Biochemist: The target is a DUF6974 domain-containing protein from Pseudomonadota, possibly just one domain of it.

Its sequence is: MDLQTFKQGTRLHPGWERGEEEGYMMSNTKPALINYTLETFANERDMHWHLSQWEKRKAEYYPKLKAAGLKKMTGTKVWNKKGEAALGWIFEYEDAESFKKCQEIFGAIAREEAEEVPVIRQAFRGIVFDEEIL

The starting nanobody is: QVQLVESGGGLVQPGGSLRLSCAASGRGINDYAMNWVRQPPGKGLEWVSGISASGGFTVYADSVEGRFTIIRDNDKKMVYLQMTSLKTEDTAVYYCARTGDIDGDDLYEGQGTQVTVSS

Modelled complex:
């Protein structure tokens, strides 16, 4: 099935479907790859300082990340782990190639961060198999 | 690729001292922040201390501040944890880790070194 067949109602498969590029990776930038990273800090002061440095970096790096295929970046402060200073980050990519391109940009950020407060990171990556907007 | 080897653990009495070492081989660690983490028996990983690439920033968990000192020697590609006034609750396997990028894990490539504080 080719991608152009979807765009035209008069050409849209009268009998459906003759390939597997439906879903998501092949036609509408699906599936998305999602990376979730937990950052853990020694204390709240270091966490706040880390966030303040990220705020300074946004103007330079968000356009580069967007151009490389990062679709959305969500930051959260972990609130239900008493005594822990932690941030959660969700990165939503167009595809695995975009994830790879963004790794170079995040690597550049990490080099700048190397002289800053240390942080512990744990990351998980998944290919989106289900998504509903309710 | 970086390879990390922890050493210097052992059995020590409460109040004693140990110095842990983390030796890097292969690719270097000099451009990265480094951390010590520990795993007490039957518990998850617990962060202990961190040091920036040049050593300009050091940070400690509240439970070890004032007793432990993190040190790095970039010429030798070494990170150390000088531990003093050891307590039984410091008993754990200790690992060193290179800080990962924000989209990646810290790298925990060594087997760790066991510290046991017991009478």
């Amino acid at each position: 099935m080719d991608l152009q067949t979807f765009k035209q109602g008069t050409r849209l498969h009268p009998g459906w479907e003759r390939g597997e590029e439906e879903g998501y990776m092949m036609s509408n930038t699906k599936p998305a790859l999602i990376n979730y990273t937990l950052e853990t800090f020694a204390n709240e002061r270091d966490m706040h300082w880390h966030l303040s440095q990220w705020e300074k970096r946004k103007a330079e790096y968000y356009p580069k990340l967007k151009a490389a295929g990062l679709k959305k970046m969500t930051g959260t402060k972990v609130w239900n782990k008493k005594g822990e200073a932690a941030l959660g980050w969700i990165f939503e990519y167009e595809d695995a190639e975009s994830f790879k391109k963004c790794q170079e940009i995040f690597g550049a950020i990490a080099r700048e961060e190397a002289e800053e407060v240390p942080v512990i990171r744990q990351a998980f990556r998944g290919i989106v198999f289900d998504e509903e907007i309710l | 690729q970086v390879q990390l080897v922890e050493s210097g653990g052992g059995l020590v009495q409460p109040g004693g001292s140990l110095r842990l070492s983390c030796a890097a081989s292969g690719r270097g660690i000099n451009d990265y922040a480094m951390n010590w983490v520990r795993q007490p028996p039957g518990k998850g990983l617990e962060w202990v201390s961190g040091i920036s690439a040049s050593g300009g920033f050091t940070v400690y968990a509240d439970s070890v501040e004032g007793r432990f000192t993190i040190i790095r020697d970039n010429d030798k590609k070494m990170v150390y944890l000088q531990m003093t006034s050891l307590k039984t609750e410091d008993t754990a396997v200790y690992y060193c880790a290179r800080t990962g990028d924000i989209d990646g894990d810290d790298l925990y490539e060594g087997q760790g070194t066991q510290v046991t504080v017991s009478s």

Where is the site?

Structural biologist: It spans strands, neighbouring helices and the target loop from E113 to V119. Numbering runs sequentially along each chain, without an antibody scheme. Every structure, gain, loss and tie here is computed rather than measured.

Biochemist: Call the best nanobody so far the baseline. Would F to Y at position 57 make it bind more weakly or more strongly?

Structural biologist: More strongly, the prediction says. F57 lies against target E115, E116 and V117. Y57 rests on target D46, V117 and P118 and hydrogen-bonds to D46, so its added hydroxyl probably helps. This mutant becomes the baseline.

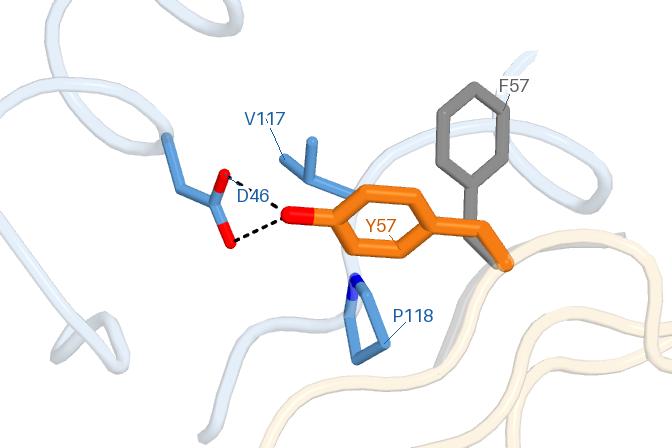
F to Y at position 57, with the old side chain gray, the new one orange, and target D46, V117 and P118 blue. The close-ups each come from a single predicted structure, whose polar contacts are dashed; some don't hold up in repeat predictions, and the text doesn't count them.

Biochemist: Is binding impaired by D to F at position 101?

Structural biologist: No, it's predicted to be preserved. Contact moves from target F106 to G107 and A110, with a backbone hydrogen bond to target R121. Bonds to the target loop also rearrange, without net benefit, so D101 stays.

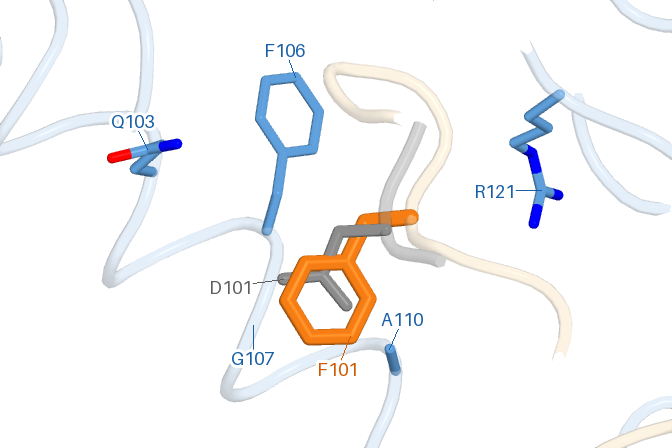
D to F at position 101, with target F106, G107, A110 and R121.

Biochemist: If built, would a mutant with D to T at position 101 beat the baseline?

Structural biologist: Probably not; they're predicted to be even. Threonine keeps the contact with target F106 and adds A110, apparently to little effect.

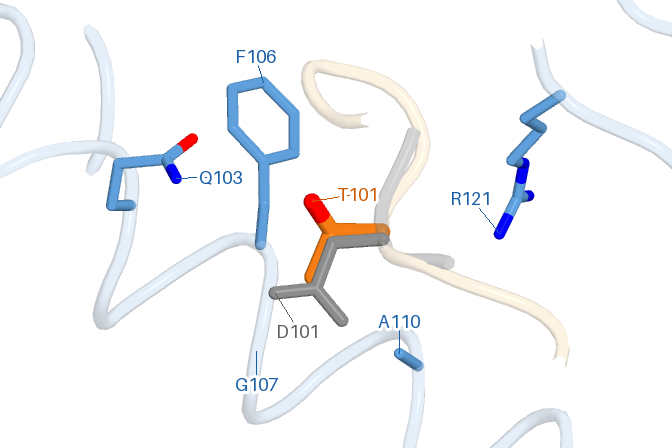
D to T at position 101, with target F106 and A110.

Biochemist: Would D to V at position 101 make binding worse or better?

Structural biologist: Neither, as modelled. Valine touches target F106 just as aspartate does. This position seems to need no charge, yet gains nothing from hydrophobicity.

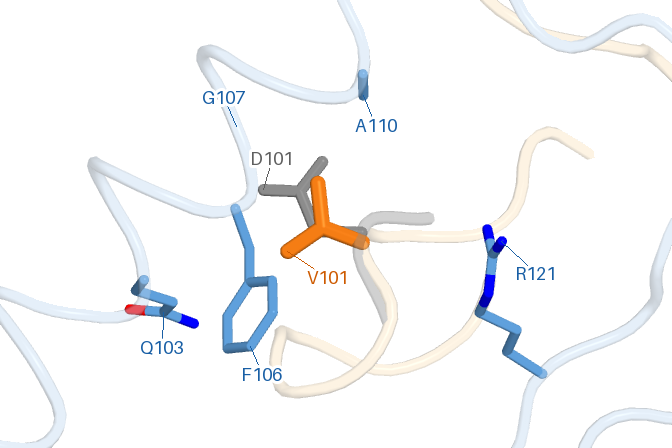
D to V at position 101, with target F106 and A110.

Biochemist: Does D to E at position 103 weaken or strengthen the grip?

Structural biologist: The computed grip is essentially unchanged. Longer glutamate keeps the contact with target F106 and the backbone bond to R125, reaches target N35 and F99, and hydrogen-bonds to Y93. Extra contacts bring no advantage here.

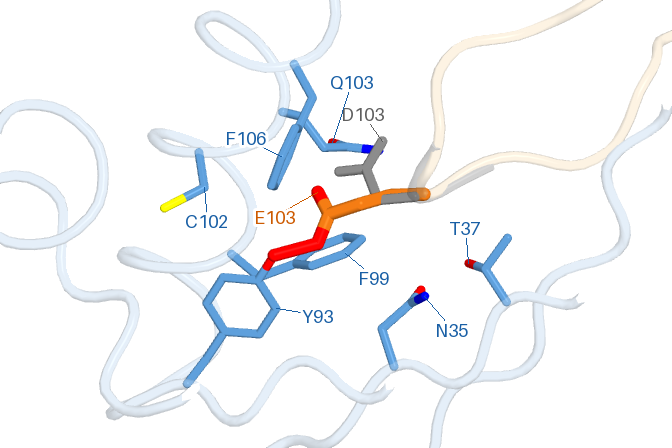
D to E at position 103, with target N35, Y93, F99 and F106.

Biochemist: What does Y to W at position 108 do to the interaction?

Structural biologist: It's predicted to loosen it. Tyrosine only grazes target I120, and tryptophan finds no lasting partner. So small a contact change doesn't explain the loss.

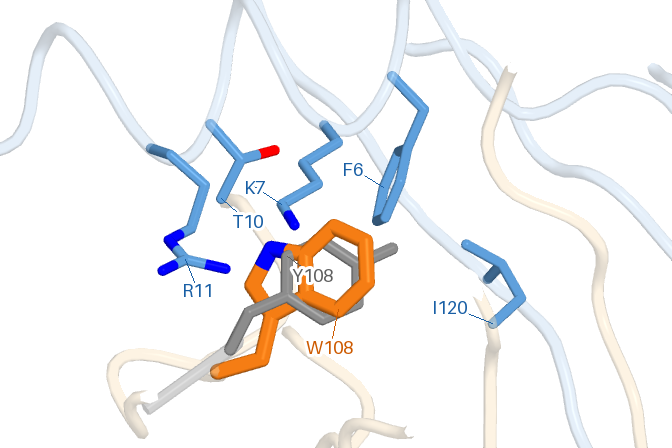
Y to W at position 108, with target F6, K7 and I120.

Biochemist: Would V to S at position 59 give weaker or stronger binding?

Structural biologist: Roughly equal, by prediction. Valine's packing against target A42 and P118 gives way to a hydrogen bond with target D46, plausibly an even trade. V59 stays.

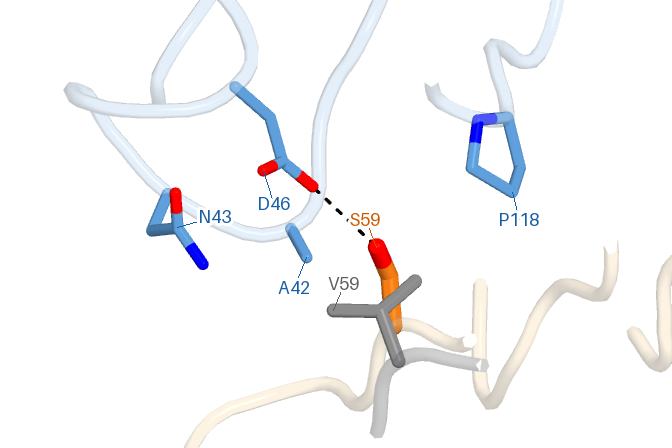
V to S at position 59, with target A42, D46 and P118.

Biochemist: Does Y to D at position 108 impair binding?

Structural biologist: No, it's expected to hold. The glancing contact with target I120 disappears, while binder L107 meets that residue and binder W47 leaves it. The ring appears dispensable, though the baseline keeps it.

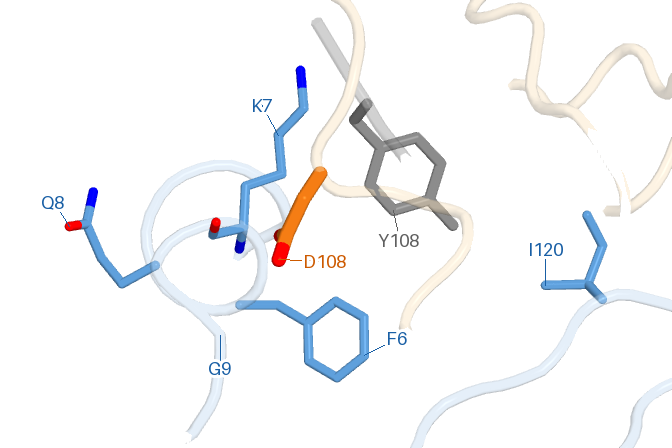
Y to D at position 108, with target F6, K7 and I120.

Biochemist: Would Y to N at position 57 beat the baseline?

Structural biologist: Probably not; it's predicted to fall short. Asparagine merely brushes target E115, E116 and V117, losing tyrosine's packing and its bond to target D46. Binder V59 also leaves target A42. Polarity without the ring's reach seems insufficient.

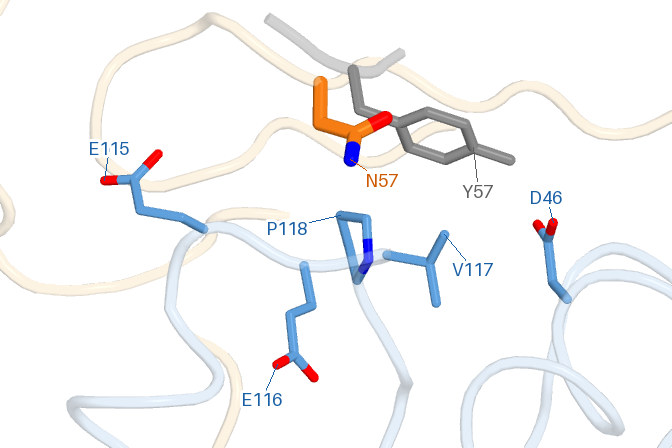
Y to N at position 57, with target D46 and E115 through P118.

Biochemist: Hypothetically, is D to L at position 103 worse or better?

Structural biologist: Neither, in the prediction. Leucine retains the contact with target F106 and the backbone bond to R125, adding target N35, F91, Y93, F99 and Q103. Aromatic neighbours should suit it, but the backbone bond shared by aspartate, glutamate and leucine may matter more.

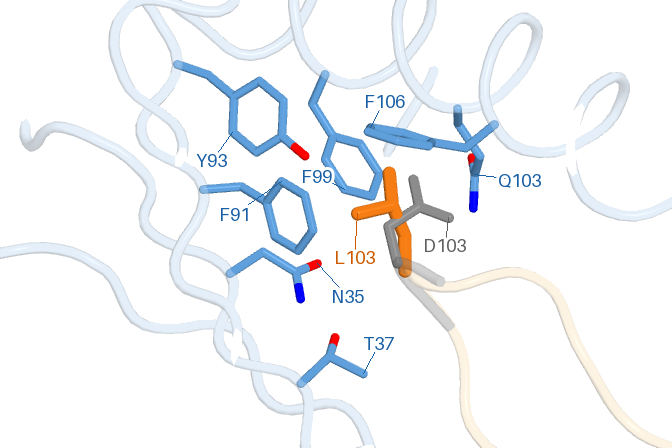
D to L at position 103, with target F91, Y93, F99 and F106.

Biochemist: Does D to I at position 105 weaken or strengthen the grip?

Structural biologist: It weakens the predicted grip. Aspartate hydrogen-bonds to the backbone of target A123, which an isoleucine side chain cannot do. That may be the cause, but this mutant can't be placed reliably on the target.

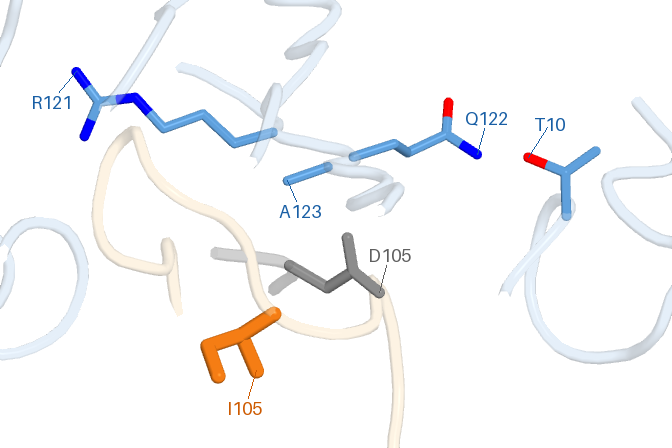
D to I at position 105, with target Q122 and A123.

Biochemist: Say what G to I at position 100 does to the interaction.

Structural biologist: It loosens the modelled interaction greatly. Glycine's backbone hydrogen-bonds to target R121. A branched side chain might disturb that geometry, though the mutant's position is too uncertain to tell.

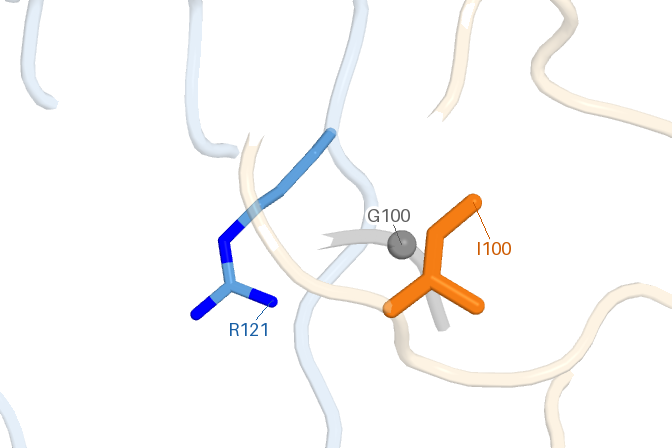
G to I at position 100, with target R121.

Biochemist: Would G to Y at position 100 give weaker or stronger binding?

Structural biologist: Weaker is the prediction. No dependable arrangement emerges, so the fate of the bond to target R121 is unknown.

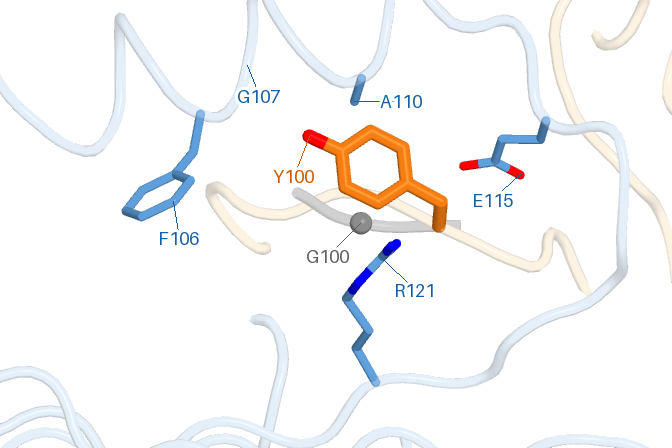
G to Y at position 100, with target F106, A110, E115 and R121.

Biochemist: Is binding impaired by G to R at position 100?

Structural biologist: No, computed binding is preserved, as is the backbone bond to target R121. Size alone therefore can't explain this position; perhaps flexible arginine bends away where stiffer side chains cannot. G100 stays.

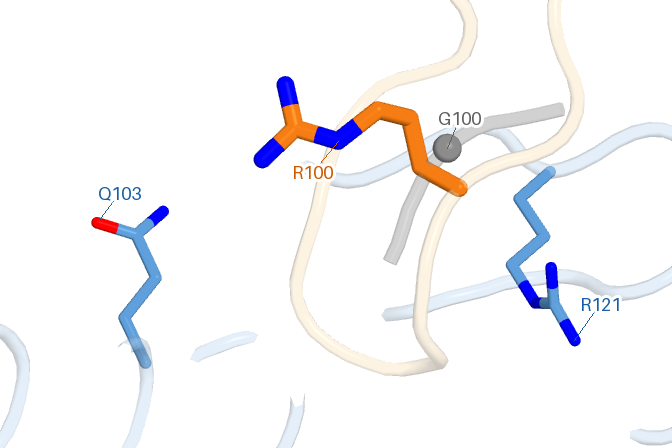
G to R at position 100, with target Q103 and R121.

Biochemist: If built, would a mutant with G to S at position 104 beat the baseline?

Structural biologist: Most likely yes, as modelled. Glycine only skims target R121, A123 and R125, whereas serine's hydroxyl hydrogen-bonds to R125. The nanobody also shifts: its D31 gains contacts with target R111 and E115, and its Y32 with A110, while its residues 52 to 54 lose some with the target loop. Both bond and shift may contribute. This becomes the baseline.

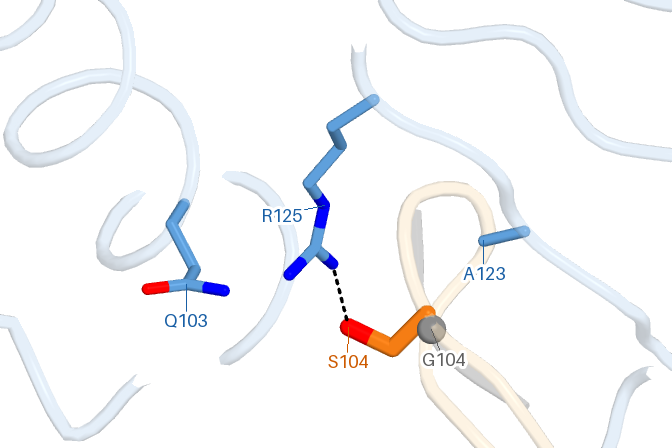
G to S at position 104, with target Q103, A123 and R125.

Biochemist: Would D to T at position 105 make binding worse or better?

Structural biologist: Worse, by prediction. Threonine still bonds to the backbone of target A123 and adds contacts with target F6 and Q122, but binder D31 and Y32 lose their recent gains. That bond alone seems insufficient; aspartate's charge or shape may matter.

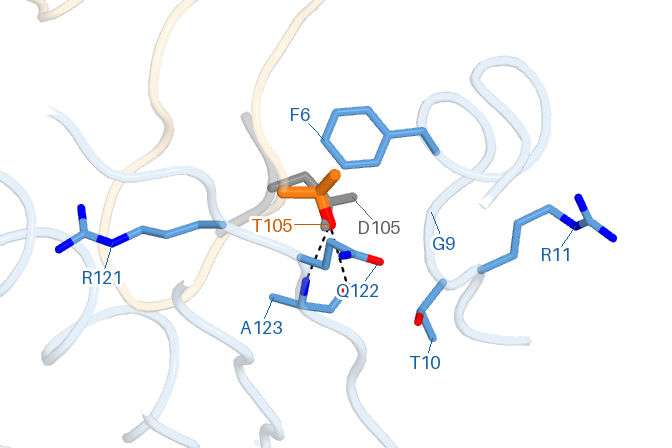
D to T at position 105, with target F6, Q122 and A123.

Biochemist: Does D to S at position 31 weaken or strengthen the grip?

Structural biologist: It strengthens the predicted grip greatly. In this baseline, aspartate rests against target R111 without the salt bridge it makes in the starting design. Serine keeps that packing and the backbone pairing with target E115, and adds a hydrogen bond to R111's backbone. Binder R27 and Y32 now touch R111 too, and binder T99 meets E115. A small, neutral side chain probably lets these surfaces settle together. The mutation is kept.

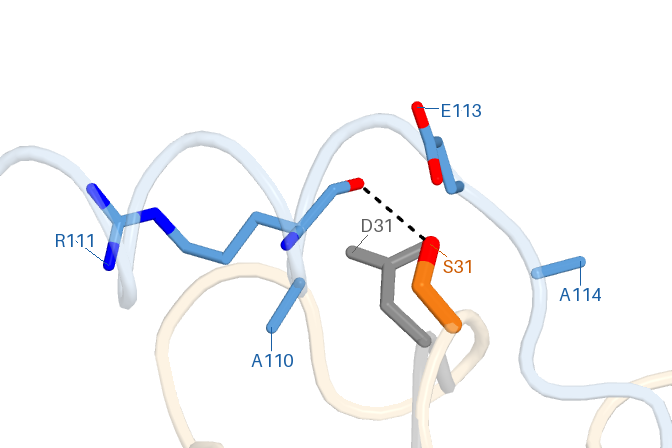
D to S at position 31, with target A110, R111, E113 and A114.

Biochemist: Which design is best overall?

Structural biologist: The one combining Y57, S104 and S31, predicted to bind far better than the start, with a confidently modelled interface.

Its sequence is: QVQLVESGGGLVQPGGSLRLSCAASGRGINSYAMNWVRQPPGKGLEWVSGISASGGYTVYADSVEGRFTIIRDNDKKMVYLQMTSLKTEDTAVYYCARTGDIDSDDLYEGQGTQVTVSS

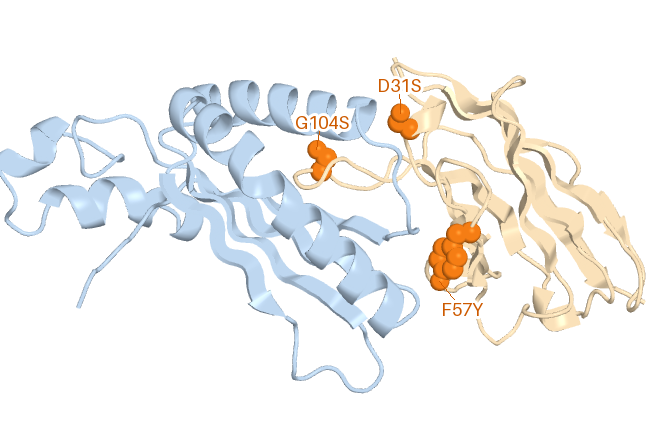
The final complex, target pale blue and binder pale orange, with the mutated side chains at positions 31, 57 and 104 as orange spheres.

Biochemist: What does this target want from a binder?

Structural biologist: The predictions favor well-placed hydroxyls: serine at 31 for the backbone of target R111, serine at 104 for target R125, and tyrosine at 57, which finally bonds to target R45 and D46 while covering V117 and P118.

Backbone hydrogen bonds appear to carry much of the rest, from binder S31, A33 and A53 to target E115, binder G100 and D106 to target R121, and binder D103 to target R125. Binder I102, never varied, sits against the target's aromatic W89, F91 and F106.

The predictions also favor keeping aspartate at 105 and glycine at 100, where arginine is tolerated. Positions 59, 101 and 103 accept the mutations tried without gain. They disfavor asparagine at 57, isoleucine or threonine at 105, tryptophan at 108, and tyrosine or especially isoleucine at 100.